# Reshaping an antibody interface against a Thermotoga HMA domain

The starting design is an antibody Fv that sits across the strands and neighbouring helices of its target, an HMA domain-containing protein from Thermotoga. All structures and binding effects described here come from computation rather than measurement.

Target: MRRLNYFMLKGAKTEEDYKRVKEAIEKLDGVFKVDYEMAAEVVGVDYDDEKVSKEQIKSAVDSLGYTLII

Starting design: VH: QVQLQQSGPRLVRPSQTLSLTCAISGDSIDKQDYEWSWIRQSPSRGLEWLGRTFYFNRWLNDYAVSVKSRITVNPDTSRNQFTLQLNSVTPEDTALYYCARYPSPLNFDDEDKDHYWGQGTLVTVSS VL: QSALTQPASVSGSPGQSITISCTGTSSNIGAYDDVNWYQQHPDKAPKVLLYEVSKRQSGVSSRFSGSKSGNTASLTISGLQAEDQADYHCSSKASSRQRVFGGGTKLTVL

A model of the two together, with the target as the first chain:
């Protein structure tokens, strides 16, 4: 099923940090679109939940040294 | 049908506060899909973005660097409107002022990303 | 001085195609896919034609198209019509959560 979820992002401070997170999530199979709003400290992910789980999305982000709140 | 209706005084004296209101019909100001902006236009500076307000779990703002020390943009959810306050105006603040709805960066629905602008309010700053 | 550079004027004949450029830097057009194009007739508010570089606002003719390469965005108007005579503006997201505009281009249809 196609989902659009918004996740709080902790540990990212610069726009470069948010771009790294966006690119890492975009590489996952089943992700259609990723974007962010730094003022709200949020990342939005549009994805197929039959191909990728929110736990896998979190794992990709956390492996960069940040924390995605699912 | 989304409509942005502007109101406010058209003449402001130097050193006073310029205040404008933008009332929204056909949409809700606190939707996470959109942000609400003020833009002005003058012969000397052209179009100039002033700032935005938007709701994501709480109300947030961003302001143009050039006016950051003097500007406030306030939402009023009970009246479904937002305001511009620009303090300590000079004749250089004379301009057409527009309010606008922009899609949020987090709006992923291409079918729901229409922009809307008010018709503009000419504000003259002079004694 | 505008943050984005546009030609001051462009002209074309009915039926022709014309292109208006909007040049910025690596901190705005080069960094984001968030370029808007606006049409403004005399005494009217700007109307959004395109957003996110190439996406058309609802009701906007497919004669209007957009692209970018590096730090330069382009608006192309094909099949030029008399009513296309107007001012055209660009804007872009910029670093530090800013938005910047071009100086505008007057299009004359001859």
């Amino acid at each position: 099923m196609r989902r659009l979820n918004y996740f709080m992002l902790k540990g990212a401070k610069t726009e470069e940090d948010y771009k790294r997170v966006k690119e890492a999530i975009e590489k996952l199979d089943g992700v259609f679109k990723v974007d962010y709003e730094m003022a709200a400290e949020v990342v939005g992910v549009d994805y197929d939940d039959e191909k990728v789980s929110k736990e896998q999305i979190k794992s990709a982000v956390d492996s960069l040294g940040y924390t995605l709140i699912i | 049908q989304v409509q942005l209706q502007q109101s406010g005084p058209r003449l402001v004296r130097p050193s006073q506060t310029l205040s404008l209101t933008c009332a929204i019909s056909g949409d809700s100001i606190d939707k996470q899909d959109y942000e609400w902006s003020w833009i002005r236009q003058s012969p000397s500076r052209g179009l100039e973005w002033l700032g935005r307000t938007f709701y994501f779990n709480r109300w947030l703002n961003d302001y143009a660097v050039s006016v950051k020390s003097r500007i406030t943009v306030n939402p009023d959810t009970s009246r479904n409107q937002f305001t511009l306050q620009l303090n300590s105006v000079t004749p250089e603040d004379t301009a057409l002022y527009y309010c606008a709805r922009y899609p949020s960066p987090l709006n992923f629905d291409d079918e729901d990303k229409d922009h809307y602008w008010g018709q503009g309010t000419l504000v003259t700053v002079s004694s | 001085q505008s943050a984005l550079t546009q030609p001051a004027s462009v002209s074309g004949s009915p039926g022709q195609s014309i292109t208006i450029s909007c040049t910025g830097t690596s901190s705005n057009i080069g960094a984001y896919d968030d370029v808007n194009w606006y049409q403004q007739h005399p005494d009217k508010a700007p109307k959004v034609l395109l957003y996110e570089v190439s996406k058309r606002q609802s009701g906007v003719s497919s004669r209007f198209s957009g692209s970018k390469s590096g730090n330069t965005a382009s608006l192309t108007i094909s099949g030029l019509q008399a009513e296309d005579q107007a001012d055209y503006h660009c804007s872009s997201k910029a670093s530090s959560r800013q938005r910047v505009f071009g100086g505008g281009t007057k299009l004359t249809v001859l």

Antibody residues carry HC (heavy chain) or LC (light chain), and residues without a prefix belong to the target. Numbering runs sequentially along each chain.

In CDR-H3, HC L106 lies against Y6, Y36, E37 and V42, while HC F108 covers a strand surface that includes L4, V34 and G44. In CDR-H2, HC F54, HC F56 and HC L60 gather around A39 and A40, and HC R52 forms a salt bridge with E37. LC Y32 hydrogen-bonds to E15.

## CDR-H3 and the strand surface

Trial 1 combines HC F56->R + HC L106->I + LC R97->E, and modelling suggests that the binder loses much of its affinity. The HC F56 ring rests on Y6, A40 and V42; arginine keeps only A40 and adds a salt bridge to E37. HC I106 loses E37, V42 and the backbone hydrogen bond to Y6, LC E97 stays on A39, and the pose shifts. Uncovering the nonpolar patch at V42 may cost more than a salt bridge repays, but no single mutation can be blamed.

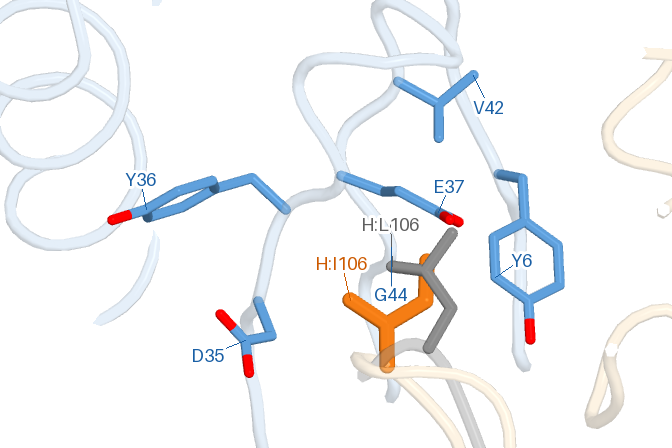
HC L106->I near Y6, Y36 and V42, with the old side chain gray, the new one orange and target residues blue. The close-ups each come from a single predicted structure, whose polar contacts are dashed; the discussion ignores those that don't recur across predictions.

Trial 2 makes HC L106->F alone. Versus the starting design, this variant is predicted to be a far weaker binder. Leucine fits among Y6, Y36, E37 and V42, whereas phenylalanine yields no reliable binding pose. The rigid ring is plausibly too large for the site.

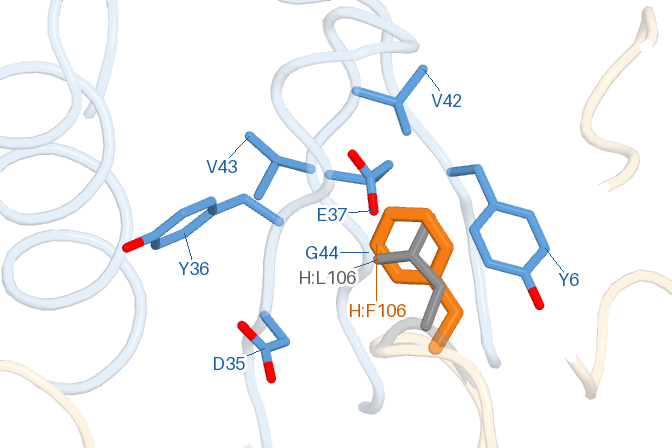
HC L106->F beside Y6, Y36, E37 and V42.

In trial 3, HC P105->I raises predicted binding. Proline only grazes D35, Y36 and E37, but isoleucine settles against D35 and E37, and neighbouring HC L106 now reaches D35 too. A larger side chain and a freer backbone may let the loop follow the strand more closely. The mutation is carried forward.

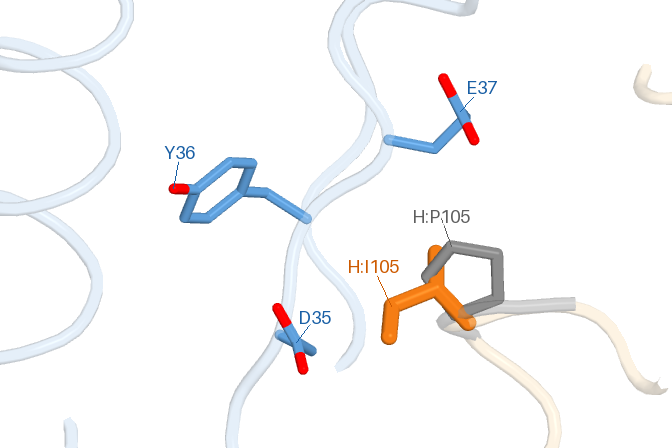
HC P105->I alongside D35, Y36 and E37.

## The central patch and its rim

Trial 4 introduces HC L60->I + HC F108->R + LC Y32->V, and the modelled interaction suffers badly. HC I60 keeps the contacts with A39 and A40. Of the broad surface under HC F108, however, arginine retains only L4, while LC V32 gives up E15 and HC L106 slips off V42. A flexible, charged side chain is probably a poor substitute for a flat ring over G44, although the other mutations may contribute.

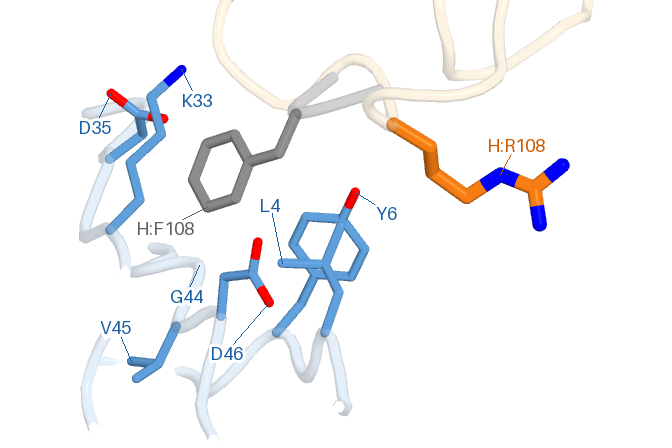
HC F108->R near L4, K33, D35, G44 and D46.

Trial 5, LC S96->N, leaves predicted affinity about level with the best design so far. Neither side chain makes a lasting contact with the target, which fits the lack of effect. Serine stays.

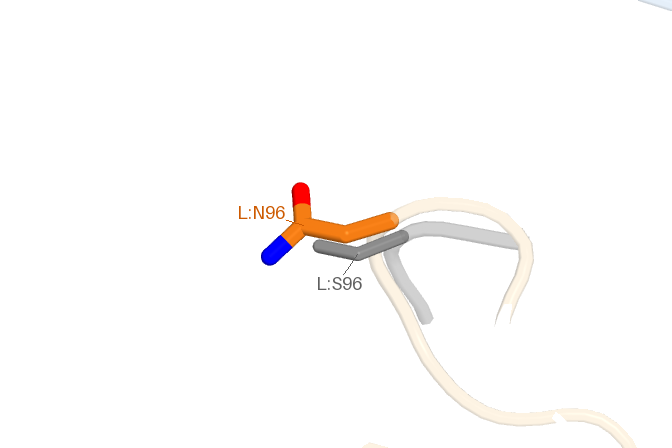
LC S96->N, with no target residue near enough to be drawn.

Trial 6 tests HC F54->Y + HC L106->V + LC A31->K, which is expected to bind far more loosely than the best design so far. Beforehand, HC F54 touches E37 and A39, HC L106 fills its strand site, and LC A31 just brushes K19. The variant cannot be placed with confidence, so its contacts offer no explanation. Valine may be too short, but the added hydroxyl or the lysine near K19 could also matter.

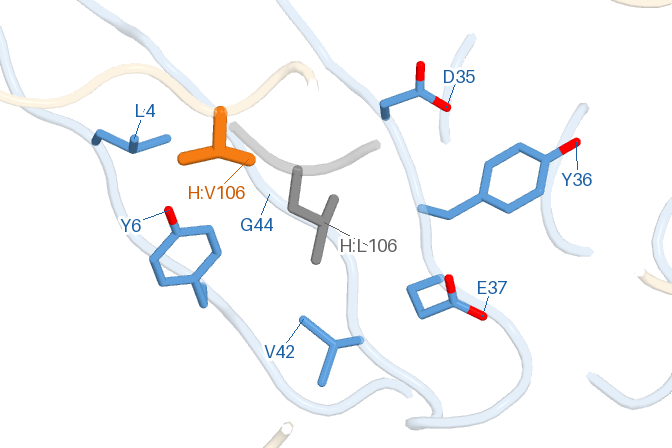
HC L106->V near Y6, Y36 and V42, with the variant laid onto the earlier pose.

With HC F54->Y + HC R58->K + LC Y32->A in trial 7, modelling suggests a large loss of affinity. Again no dependable pose emerges. HC R58 has only glancing contacts with A39 and A40, so the likelier causes are the new hydroxyl near E37 and A39 or the removal of the light-chain ring from E15.

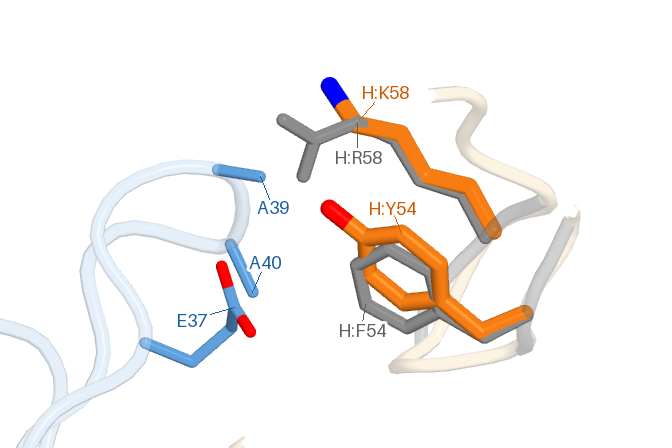
HC F54->Y + HC R58->K near E37, A39 and A40, laid onto the earlier pose.

## Around the acidic pair D35 and E37

Trial 8 makes HC E35->T + HC I105->Y + LC K93->R. Versus the best design so far, this variant is predicted to be the stronger binder. HC Y105 stays against E37 and adds a backbone hydrogen bond to it, while heavy-chain packing on D35 recedes. LC R93 forms a salt bridge to D35 that lysine did not make, and HC T35 removes a negative charge that lay near E37 in the starting design.

Elsewhere, HC S104 gains a hydrogen bond to E37, LC S96 gains a backbone hydrogen bond to E15, and LC Y32 moves its packing from E15 to K19. Better partners for the acidic pair plausibly explain the gain, though the credit cannot be divided. All three mutations are carried forward.

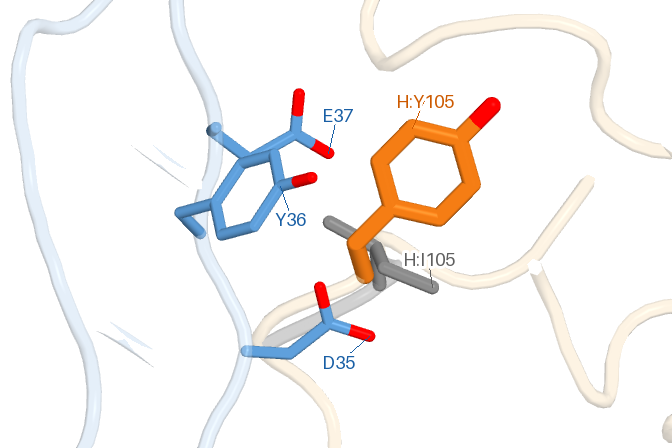
HC I105->Y beside D35, Y36 and E37.

In trial 9, HC L106->W sharply lowers predicted binding. The leucine contacts with Y6, Y36, E37 and V42 give way to an uncertain pose. As with phenylalanine, the site appears to lack room for an aromatic ring.

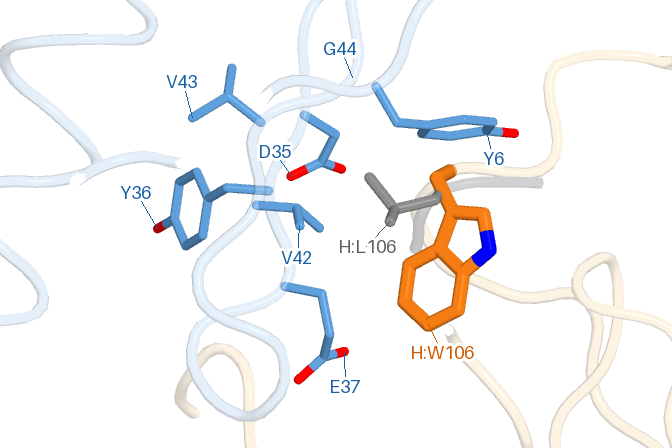
HC L106->W among Y6, Y36, E37 and V42.

Trial 10 combines HC L60->Y + HC Y105->R + LC R97->S, and the computed interaction suffers greatly. HC Y60 still covers A39 and A40, while LC S97 lets go of M38 and A39. HC R105 trades E37 for hydrogen bonds to Y36 and a salt bridge to D35. Meanwhile, the links from LC R93 to D35, HC S104 to E37 and LC E52 to K33 disappear. The new arginine may displace an existing partner of D35, so an attractive local contact need not be a net gain.

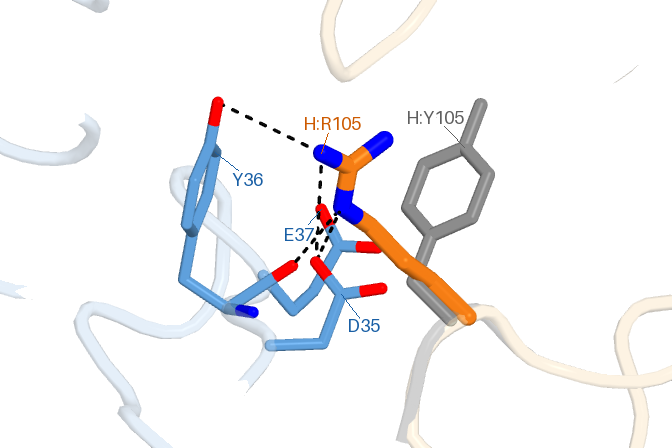
HC Y105->R beside D35, Y36 and E37.

For trial 11, HC S104->R + HC K113->G + LC R93->K, predicted affinity is much diminished versus the best design so far. The glycine removes a positive charge near K33, but the other mutations replace partners of E37 and D35, and no trustworthy pose remains. Disruption of that polar network is a reasonable inference.

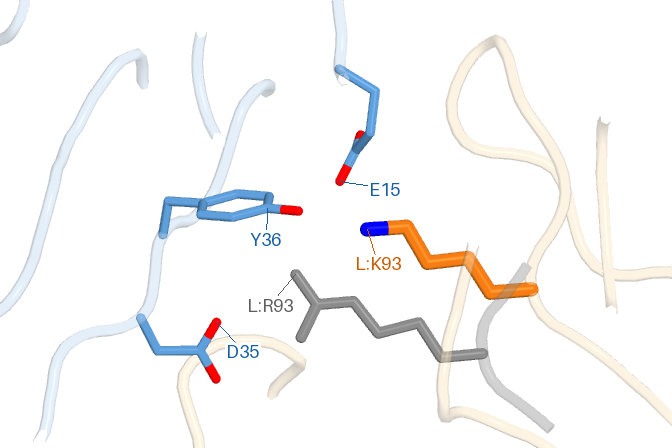
LC R93->K near E15, D35 and Y36.

## The light chain and the helices

Trial 12 brings HC K31->N + LC Y32->F + LC R97->S, which is expected to bind more tightly than the best design so far. LC F32 keeps a ring on K19 but loses the hydrogen bond to E15. LC S97 only skims E15 and M38, where arginine lay against M38 and A39, and LC S96 loses Y36 and M38. HC position 31 has no stable contact either way. These changes are mostly losses and do not explain the improvement. All three mutations are kept.

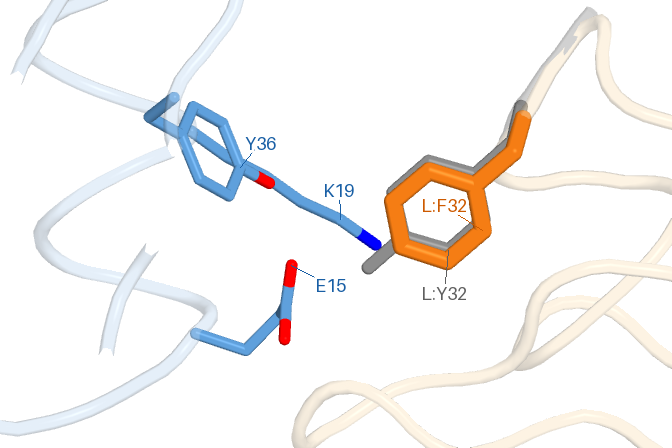
LC Y32->F near E15, K19 and Y36.

## CDR-H2 and its CDR-H3 neighbours

Upon HC R58->K in trial 13, modelling suggests that the binder roughly retains its affinity. Arginine only brushes A39, A40 and E41, so little seems lost when lysine makes no steady contact. Arginine stays.

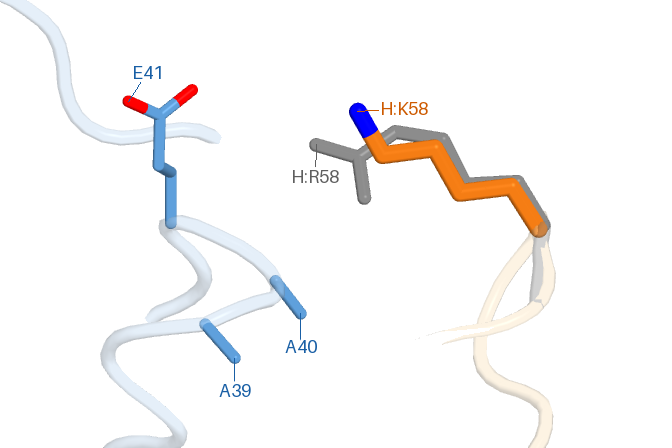
HC R58->K near A39, A40 and E41.

Trial 14 makes HC L60->Y + HC Y105->P + HC L106->F. Against the best design so far, this is predicted to be a much weaker binder. The mutations replace residues resting on A39, A40 and the strand surface, and the variant has no reliable pose. The result agrees with earlier single mutations, in which proline trails isoleucine at HC 105 and phenylalanine falls far behind leucine at HC 106.

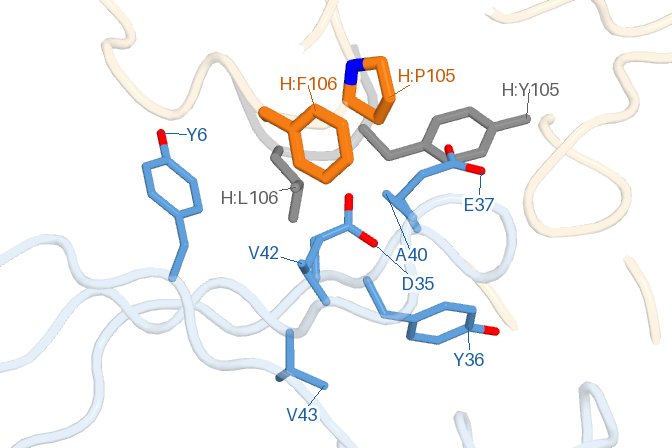
HC Y105->P + HC L106->F near Y6, Y36, E37 and V42.

In trial 15, HC R58->E + HC N61->Q + HC L106->I keeps predicted binding about steady. HC E58 loses only marginal contacts, and HC Q61 grazes A39 as asparagine did. HC I106 gives up V42 but adds D35, G44 and a backbone hydrogen bond to Y6, while HC F108 gains V45. Isoleucine is thus tolerated in this setting, which suggests that the loss in trial 1 depends on its companion mutations or background. These mutations are not adopted.

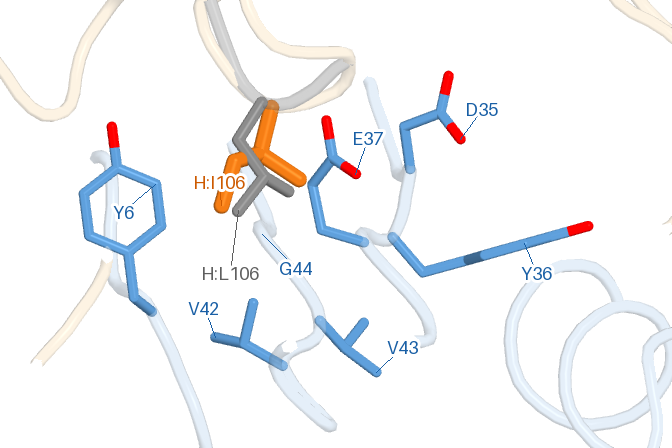
HC L106->I among Y6, D35, Y36, E37 and G44.

## The whole interface

The best design overall comes from trial 12 and is predicted to bind far better than the start, with a confidently modelled interface. It carries HC K31->N + HC E35->T + HC P105->Y + LC Y32->F + LC K93->R + LC R97->S.

Final design: VH: QVQLQQSGPRLVRPSQTLSLTCAISGDSIDNQDYTWSWIRQSPSRGLEWLGRTFYFNRWLNDYAVSVKSRITVNPDTSRNQFTLQLNSVTPEDTALYYCARYPSYLNFDDEDKDHYWGQGTLVTVSS VL: QSALTQPASVSGSPGQSITISCTGTSSNIGAFDDVNWYQQHPDKAPKVLLYEVSKRQSGVSSRFSGSKSGNTASLTISGLQAEDQADYHCSSRASSSQRVFGGGTKLTVL

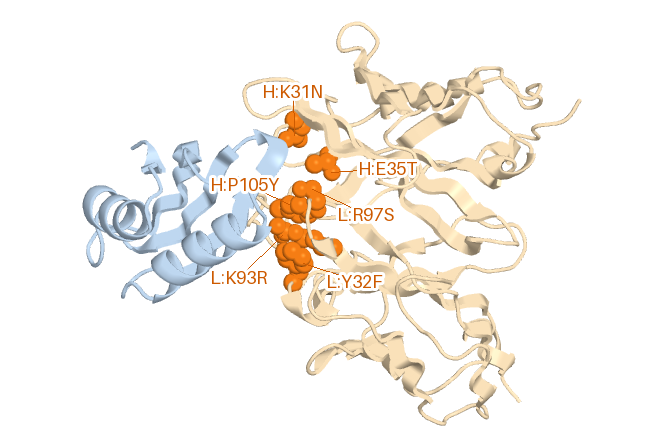
The final complex, with the target pale blue, the binder pale orange and side chains that differ from the start as orange spheres.

The predictions favor nonpolar cover for the target's strands: a medium aliphatic side chain at HC 106, leucine or in some settings isoleucine, and phenylalanine at HC 108. HC F54, HC F56 and HC L60 extend that cover around A39 and A40. At HC 105, isoleucine or tyrosine packs against E37, and a ring at LC 32 meets K19 with no apparent need for its hydroxyl.

They also favor polar partners for the acidic pair, with HC R52 and HC S104 at E37 and LC R93 at D35. HC 58, at the rim, appears permissive.

The clearest thing to avoid is an aromatic side chain at HC 106, followed by proline at HC 105. Arginine at HC 56, 104, 105 or 108, tyrosine at HC 54 or 60, and small residues at LC 32 all accompany large predicted losses, although each is seen only in combination with other mutations.